Designing a nanobody against a thioredoxin family protein

A glutamate near the end of the target, a thioredoxin family protein, sits on a helix with several nanobody side chains gathered around it. Beside that helix runs a strand with an exposed edge.

Target sequence: MNVGIVFFGASWCRPCKAAWPLTQRMAEEFGVALDYVDVEYGDNRANDVTAIPTVRAYDEHGDMVAEIRGNVSQGQLDAFFGELS

Starting nanobody: QVQLQESGGGLVQAGGSLRLSCAASGRTSRIRAMGWFRQAPGKEREFVATIVLASGNAYYTDSVKGRFTISRDNAKNTVYLQMNSLKPDDTAVYYCAARKFITLNPYRPSDVAYWGQGTQVTVSS

The predicted pose of the binder on its target:
């Protein structure tokens, strides 16, 4: 699956600070693009994000094809990236 | 634009087995996962099982683990729920559900893009 990854977070979000470097390592390991989106900066992709941190994969058409919502642990990242490969 | 048709419900004695089927038709190319929710009278619709269509990986609610098995036949756009060791508490309308994305949190009805009309499962003691 050819996907781009977006991490949704905020500067005040302590769980985001823990999850971001884990997500970066996984994206690097799998060779996929990764963007950070601060949910307070008005990016339209964040409009329906209901919890942070949230990690989403989007296909080349911009459709969301996978999501982790709220609890972003190493185990969840392993499963998420495993479903994308 | 996607229709889901369930079959296989019915009346069964406790300890018995049933197999539910759900066939998807229409514009199915963007369906990433399919599964089942159930609703007993007076209760909220609750997650039962889901399968990721590409990988075949399955996820279950705790109360059915070891008794229910979800499987898929991608050539037929169909998923199955094998229900063994049925209990009266399994009595519910079972709804086929399809999602356009993979999630590790499959419990929420609001993430479901398409629903079937439901099939009744009744487990007598």
């Amino acid at each position: 699956m050819n996907v781009g990854i977006v991490f949704f977070g905020a500067s005040w979000c302590r769980p985001c600070k823990a999850a971001w470097p884990l997500t970066q390592r996984m994206a690097e390991e799998f060779g996929v693009a990764l963007d950070y989106v601060d949910v307070e900066y008005g990016d339209n992709r964040a409009n329906d994000v209901t919890a942070i941190p949230t990690v989403r994969a989007y296909d080349e058409h911009g459709d969301m094809v996978a999501e982790i919502r709220g609890n972003v642990s190493q185990g969840q990242l392993d499963a998420f990236f495993g479903e994308l490969s | 634009q996607v229709q889901l048709q369930e079959s296989g419900g019915g009346l069964v004695q406790a300890g018995g087995s049933l197999r539910l089927s759900c066939a998807a038709s229409g514009r199915t190319s963007r369906i990433r996962a399919m599964g089942w929710f159930r609703q007993a009278p007076g209760k909220e619709r609750e997650f039962v099982a889901t399968i990721v269509l590409a990988s075949g990986n399955a996820y279950y609610t705790d109360s059915v683990k070891g008794r229910f098995t979800i499987s898929r036949d991608n050539a037929k756009n169909t998923v199955y729920l094998q229900m063994n060791s049925l209990k009266p508490d399994d009595t519910a309308v079972y709804y086929c559900a399809a999602r356009k994305f993979i999630t590790l949190n499959p419990y929420r009805p609001s993430d479901v893009a398409y629903w079937g009309q439901g099939t009744q499962v009744t487990v007598s003691s």

The glutamate is Glu83, and the strand spans Val65 to Arg69. Residues are numbered sequentially along each chain, without an antibody numbering scheme. All structures and changes in binding here come from computation, not experiment. Each design is compared with the current lead, initially the starting nanobody, and mutations carry forward only when the lead changes.

1. What does Asn105→Trp do in the binder's CDR3 loop, where the asparagine hydrogen-bonds to the backbone of the target's Arg69? Predicted binding is far weaker, and no reliable bound arrangement emerges. The large ring probably cannot fit where the small amide does, or reproduce its bond.

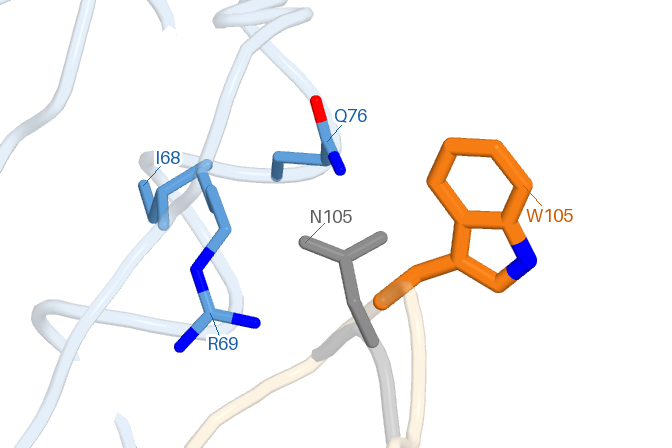
Asn105→Trp near the target's Ile68, Arg69 and Gln76, with the old side chain gray, the new one orange and target residues blue. The close-ups each come from a single predicted structure, whose polar contacts are dashed; the text follows the consensus of the predictions, so the two can differ.

2. The binder's Ile102, also in CDR3, pairs its backbone with the target's Val65 and Glu67 and rests against Ala66 and Glu83. How does Ile102→Arg fare? It is predicted to bind far worse, with its position on the target uncertain. A long, charged side chain may be hard to bury between strand and helix, even near a glutamate.

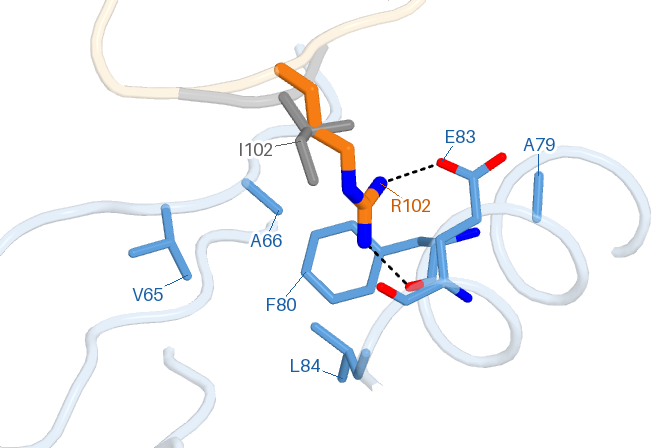
Ile102→Arg near the target's Val65, Ala66, Phe80 and Glu83.

3. What follows from Ser55→Tyr in CDR2, where the serine hydrogen-bonds to the target's Glu83? Predicted affinity falls sharply, and the complex cannot be modelled with confidence. Tyrosine keeps a hydroxyl but probably holds it too far out to make the same bond.

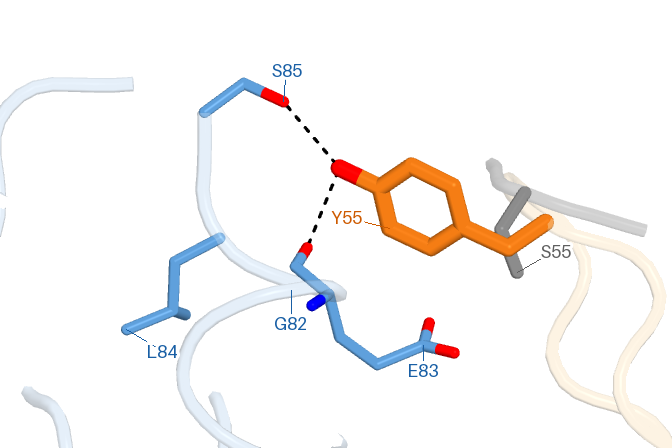
Ser55→Tyr near the target's Glu83, Leu84 and Ser85.

4. How does Ile102→Leu compare, at the residue lying against the target's Ala66 and Glu83? It scores far below the current lead and yields no dependable complex. Since leucine matches isoleucine in size and greasiness, shape likely matters: isoleucine branches next to the backbone, which favors an extended strand.

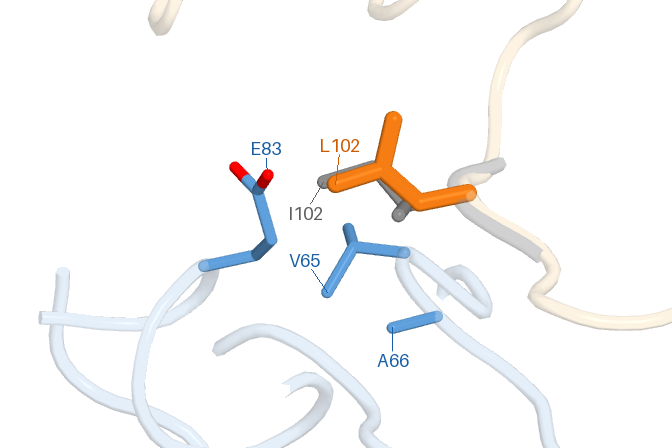
Ile102→Leu near the target's Val65, Ala66 and Glu83.

5. The binder's Phe101 lies across the target's Met64, Val65 and Glu67. What happens with Phe101→Gly? Predicted binding is much weaker, and the nanobody finds no convincing placement. Glycine removes the whole packing surface and may also loosen the backbone beside Ile102.

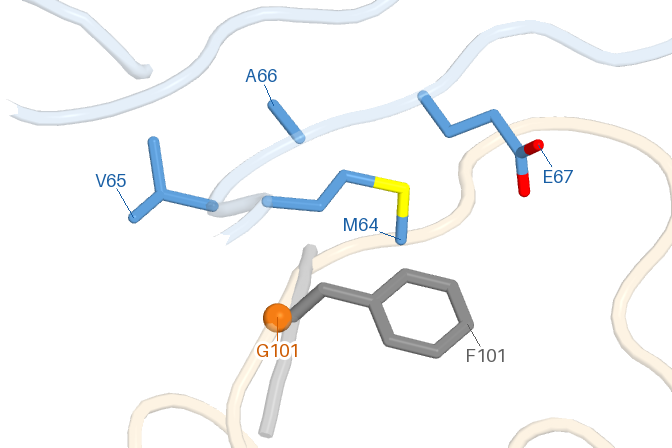
Phe101→Gly near the target's Met64, Val65, Ala66 and Glu67.

6. What about Thr103→Ser, at a CDR3 residue that only grazes the target's Glu67? Predicted affinity is about unchanged, so the lead stands. Serine brushes Glu67 and Arg69, while the binder's Leu104 gains a backbone bond to Glu67 and contact with Phe80, and its Asn105 meets Arg69. Threonine's methyl group seems to contribute little.

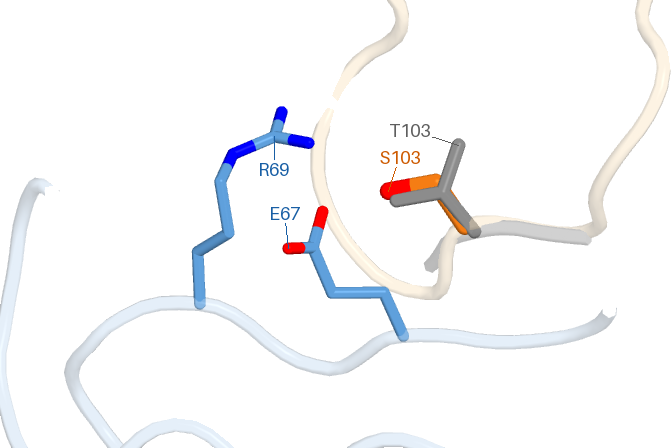
Thr103→Ser near the target's Glu67 and Arg69.

7. The binder's Arg108, in CDR3, leans on the target's Arg69, bringing two positive charges together. What does Arg108→Lys change? The design is predicted to bind worse. Lysine hardly reaches Arg69, so it probably gives up packing while keeping the unfavorable charge, despite new target contacts from the binder's Thr103, Leu104 and Asn105.

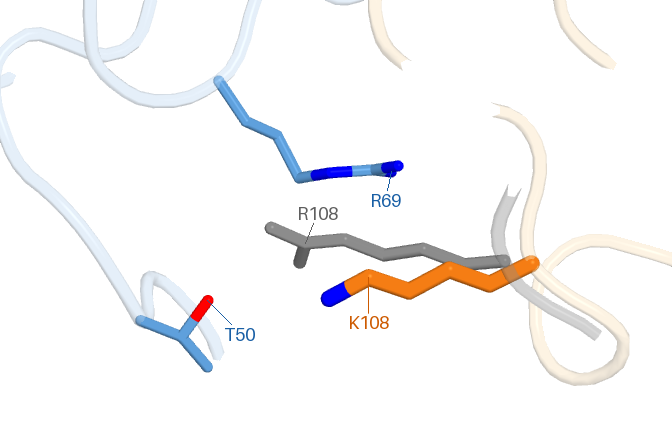
Arg108→Lys near the target's Thr50 and Arg69.

8. How does Asn105→Ile fare in place of the amide that bonds to the target's Arg69 backbone? Predicted binding is weaker. Isoleucine just skims Gln76, although the binder's Thr103 gains a bond to the Glu67 backbone. Together with the tryptophan result, this suggests the position needs a compact hydrogen-bonding group.

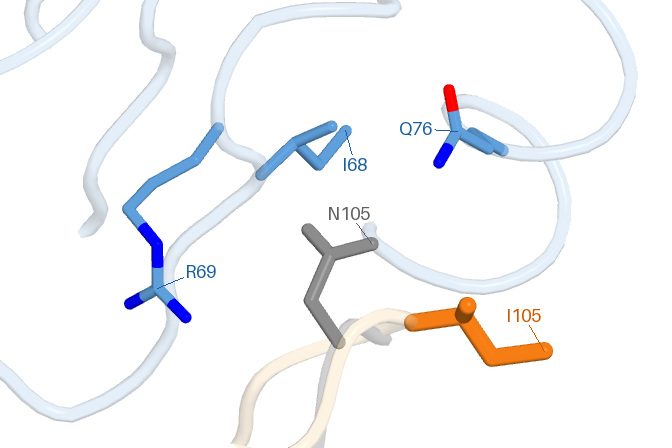
Asn105→Ile near the target's Ile68, Arg69 and Gln76.

9. In CDR2, Asn57 both hydrogen-bonds to the target's Glu83 and presses against it. What comes of Asn57→Ala? Predicted affinity falls steeply, leaving no trustworthy bound structure. Alanine cannot supply the bond, and the glutamate's other partners apparently cannot compensate.

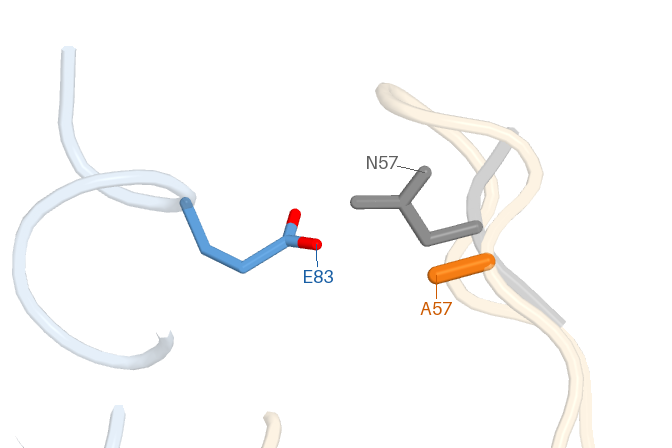
Asn57→Ala near the target's Glu83.

10. What does Arg108→Ile do where the binder's arginine sits against the target's Arg69? It scores above the current lead and replaces it. Isoleucine touches Arg69 only lightly, much as lysine does, so the likely difference is that it removes the repelling charge.

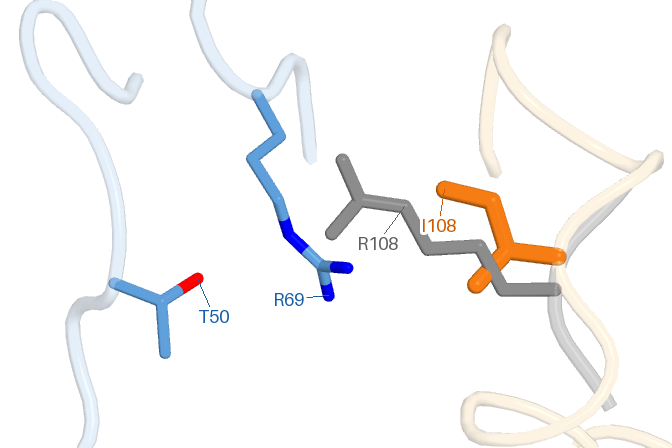
Arg108→Ile near the target's Thr50 and Arg69.

11. The binder's Arg30, in CDR1, forms a salt bridge with the target's Asp63, while Thr103 grazes Glu67. How do Arg30→Ser and Thr103→Asn fare together? The design is predicted to bind far worse. Ser30 makes no lasting contact, and Asn103 only brushes Glu67 and Arg69. The binder's Arg32 also loses its salt bridge to Asp59, and Leu104 leaves Gln76. Losing both bridges is a plausible cause, but neither mutation is tested alone.

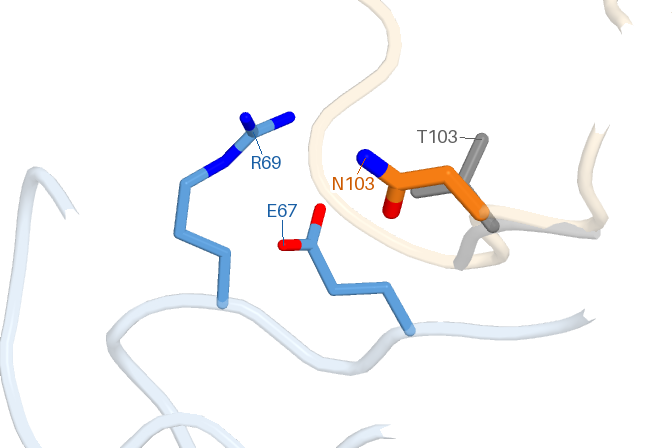
Thr103→Asn near the target's Glu67 and Arg69.

12. What happens with Ala54→Arg, at a CDR2 position with no regular target contact? Predicted affinity falls. Yet arginine bonds to the backbone of the target's Ser85, and the binder's Arg32, Thr103 and Leu104 gain contacts with Val65, Glu67 and Phe80, respectively. These additions do not explain the decline.

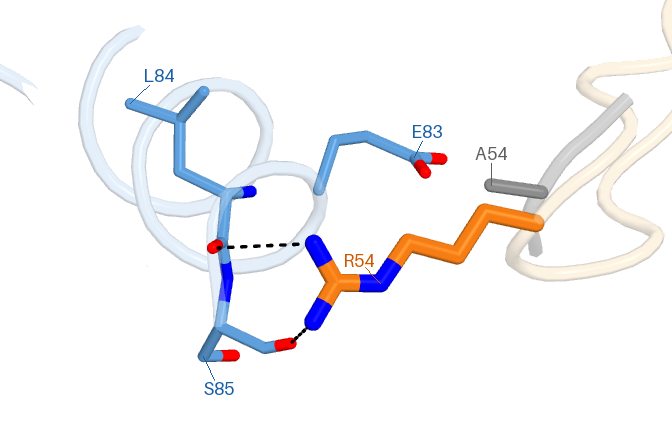
Ala54→Arg near the target's Glu83, Leu84 and Ser85.

13. The binder's Ser29, in CDR1, has no stable contact, and Lys100, in CDR3, skims the target's Met64 and Val65. What do Ser29→Asp and Lys100→Leu do together? The design scores level with the current lead and is not kept. Asp29 stays clear and Leu100 skims the same residues, suggesting both positions are peripheral.

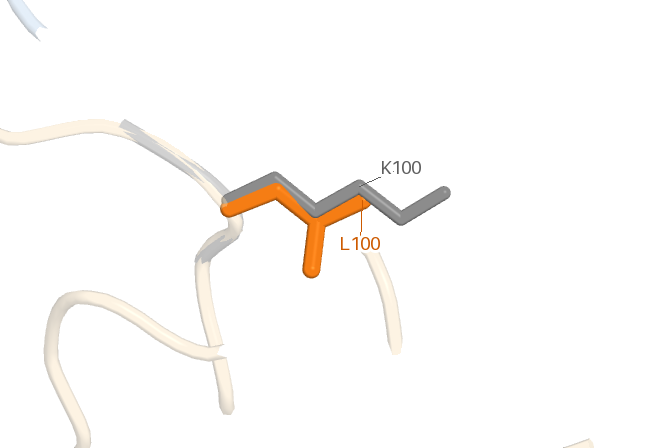
Lys100→Leu, with no target residue close enough to draw.

14. What follows from Asp111→Ser, where the CDR3 aspartate forms a salt bridge with the target's Arg69? Predicted binding is far weaker, and how the nanobody sits becomes unclear. Neutral serine cannot balance the arginine's charge, so that pairing probably anchors the loop.

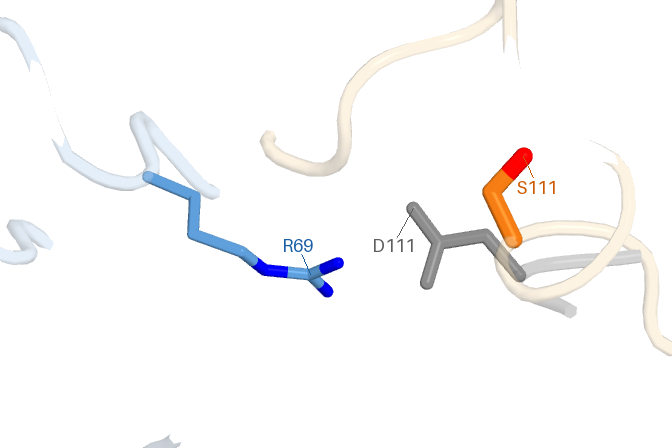
Asp111→Ser laid onto the earlier design's pose, near the target's Arg69.

15. The binder's Tyr107, in CDR3, makes no sustained target contact. How does Tyr107→Pro fare? Predicted binding is stronger, and this design becomes the current lead. Proline also stays off the target, but the binder's Thr103 and Leu104 gain bonds to the Glu67 backbone, Arg32 meets Val65, and Leu104 leaves Gln76. Similar gains appear in designs that do not improve, so they are no full explanation. Proline may help by stiffening the loop.

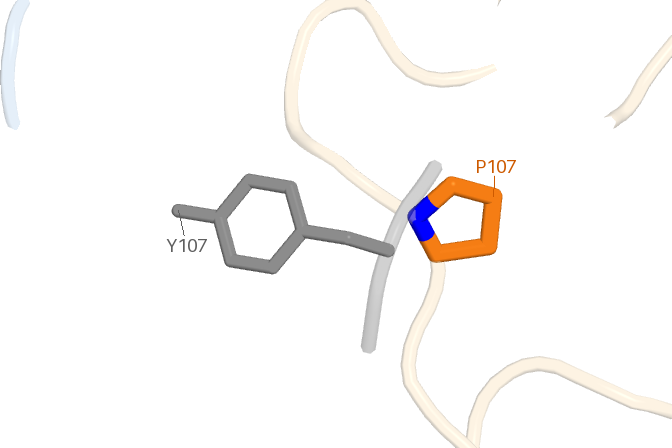
Tyr107→Pro, with no target residue close enough to draw.

16. What does Ser29→Asp do alone, at this CDR1 position without a regular target partner? Predicted affinity holds about steady, and the mutation is left behind. Aspartate finds no partner either, which likely explains why its charge matters little.

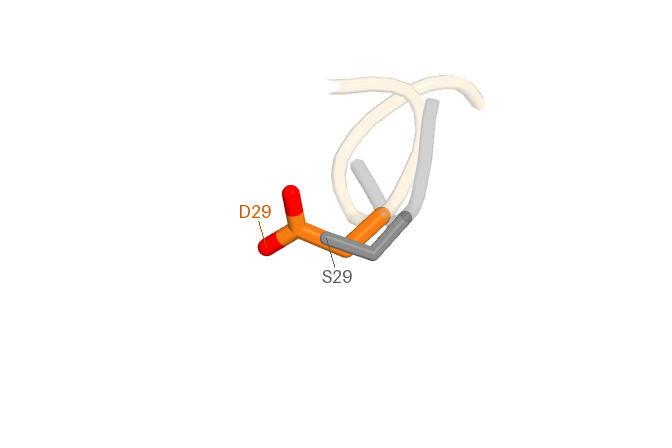
Ser29→Asp, with no target residue close enough to draw.

17. In CDR3, Arg99 has no consistent target contact, while Thr103 now bonds to the target's Glu67 backbone. What comes of Arg99→Met with Thr103→Gln? The design is predicted to bind better and takes the lead. Met99 stays clear, but Gln103 lies against Glu67 and Arg69, hydrogen-bonding to Glu67 and the Arg69 backbone. The binder's Asn105 trades packing against Arg69 for bonds to Gln76 and the Asn71 backbone, and Ile108 settles against Arg69. Glutamine may span a gap that serine, threonine and asparagine cannot, though its effect cannot be separated from methionine's.

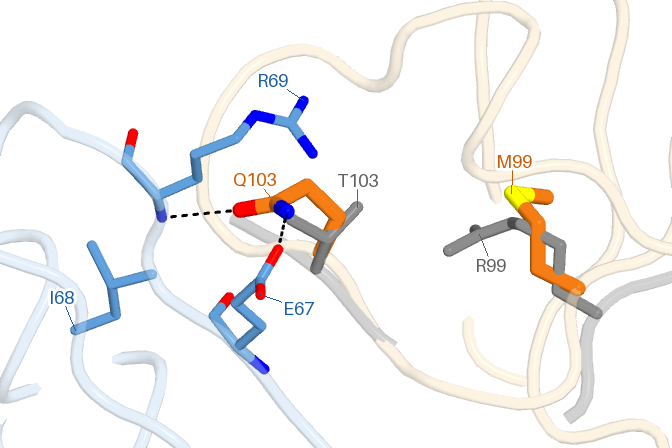
Thr103→Gln and Arg99→Met, with the target's Glu67, Ile68 and Arg69.

This last design is the best overall. It carries Arg99→Met, Thr103→Gln, Tyr107→Pro and Arg108→Ile, has a confidently modelled interface, and is predicted to bind far better than the start.

Final nanobody: QVQLQESGGGLVQAGGSLRLSCAASGRTSRIRAMGWFRQAPGKEREFVATIVLASGNAYYTDSVKGRFTISRDNAKNTVYLQMNSLKPDDTAVYYCAAMKFIQLNPPIPSDVAYWGQGTQVTVSS

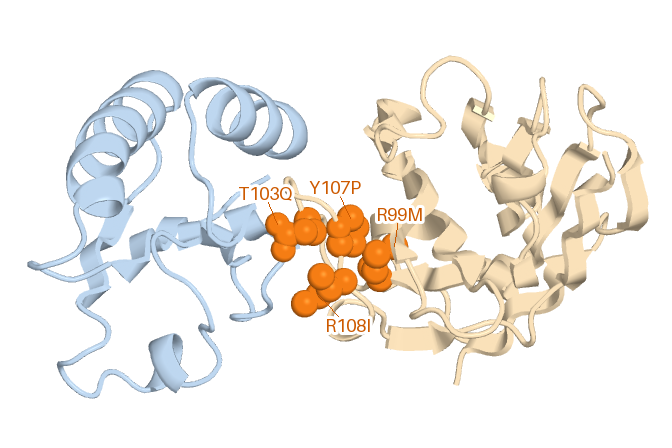
The final complex, with the target pale blue, the binder pale orange and side chains that differ from the start as orange spheres.

What does this target want from a binder? Along its exposed strand, the predictions favor backbone pairing through binder positions 102 and 104, with a broad ring at 101, isoleucine specifically at 102, and a compact amide at 105. The untested Leu104 covers the target's Ile68, Ala79 and Phe80. Glutamine at 103 is favored in combination with methionine at 99, as is proline at 107.

Around the target's charges, the predictions favor hydrogen-bond donors for Glu83, supplied by the binder's Ser55, Asn57 and untested Tyr59. The target's Arg69 suits an acid at 111 and an uncharged residue at 108, while its Asp63 and Asp59 probably benefit from the binder's Arg30 and Arg32. The predictions argue against a positive charge at 108, arginine at 54, bulky rings at 55 or 105, and trimming away the side chains at 57 or 101.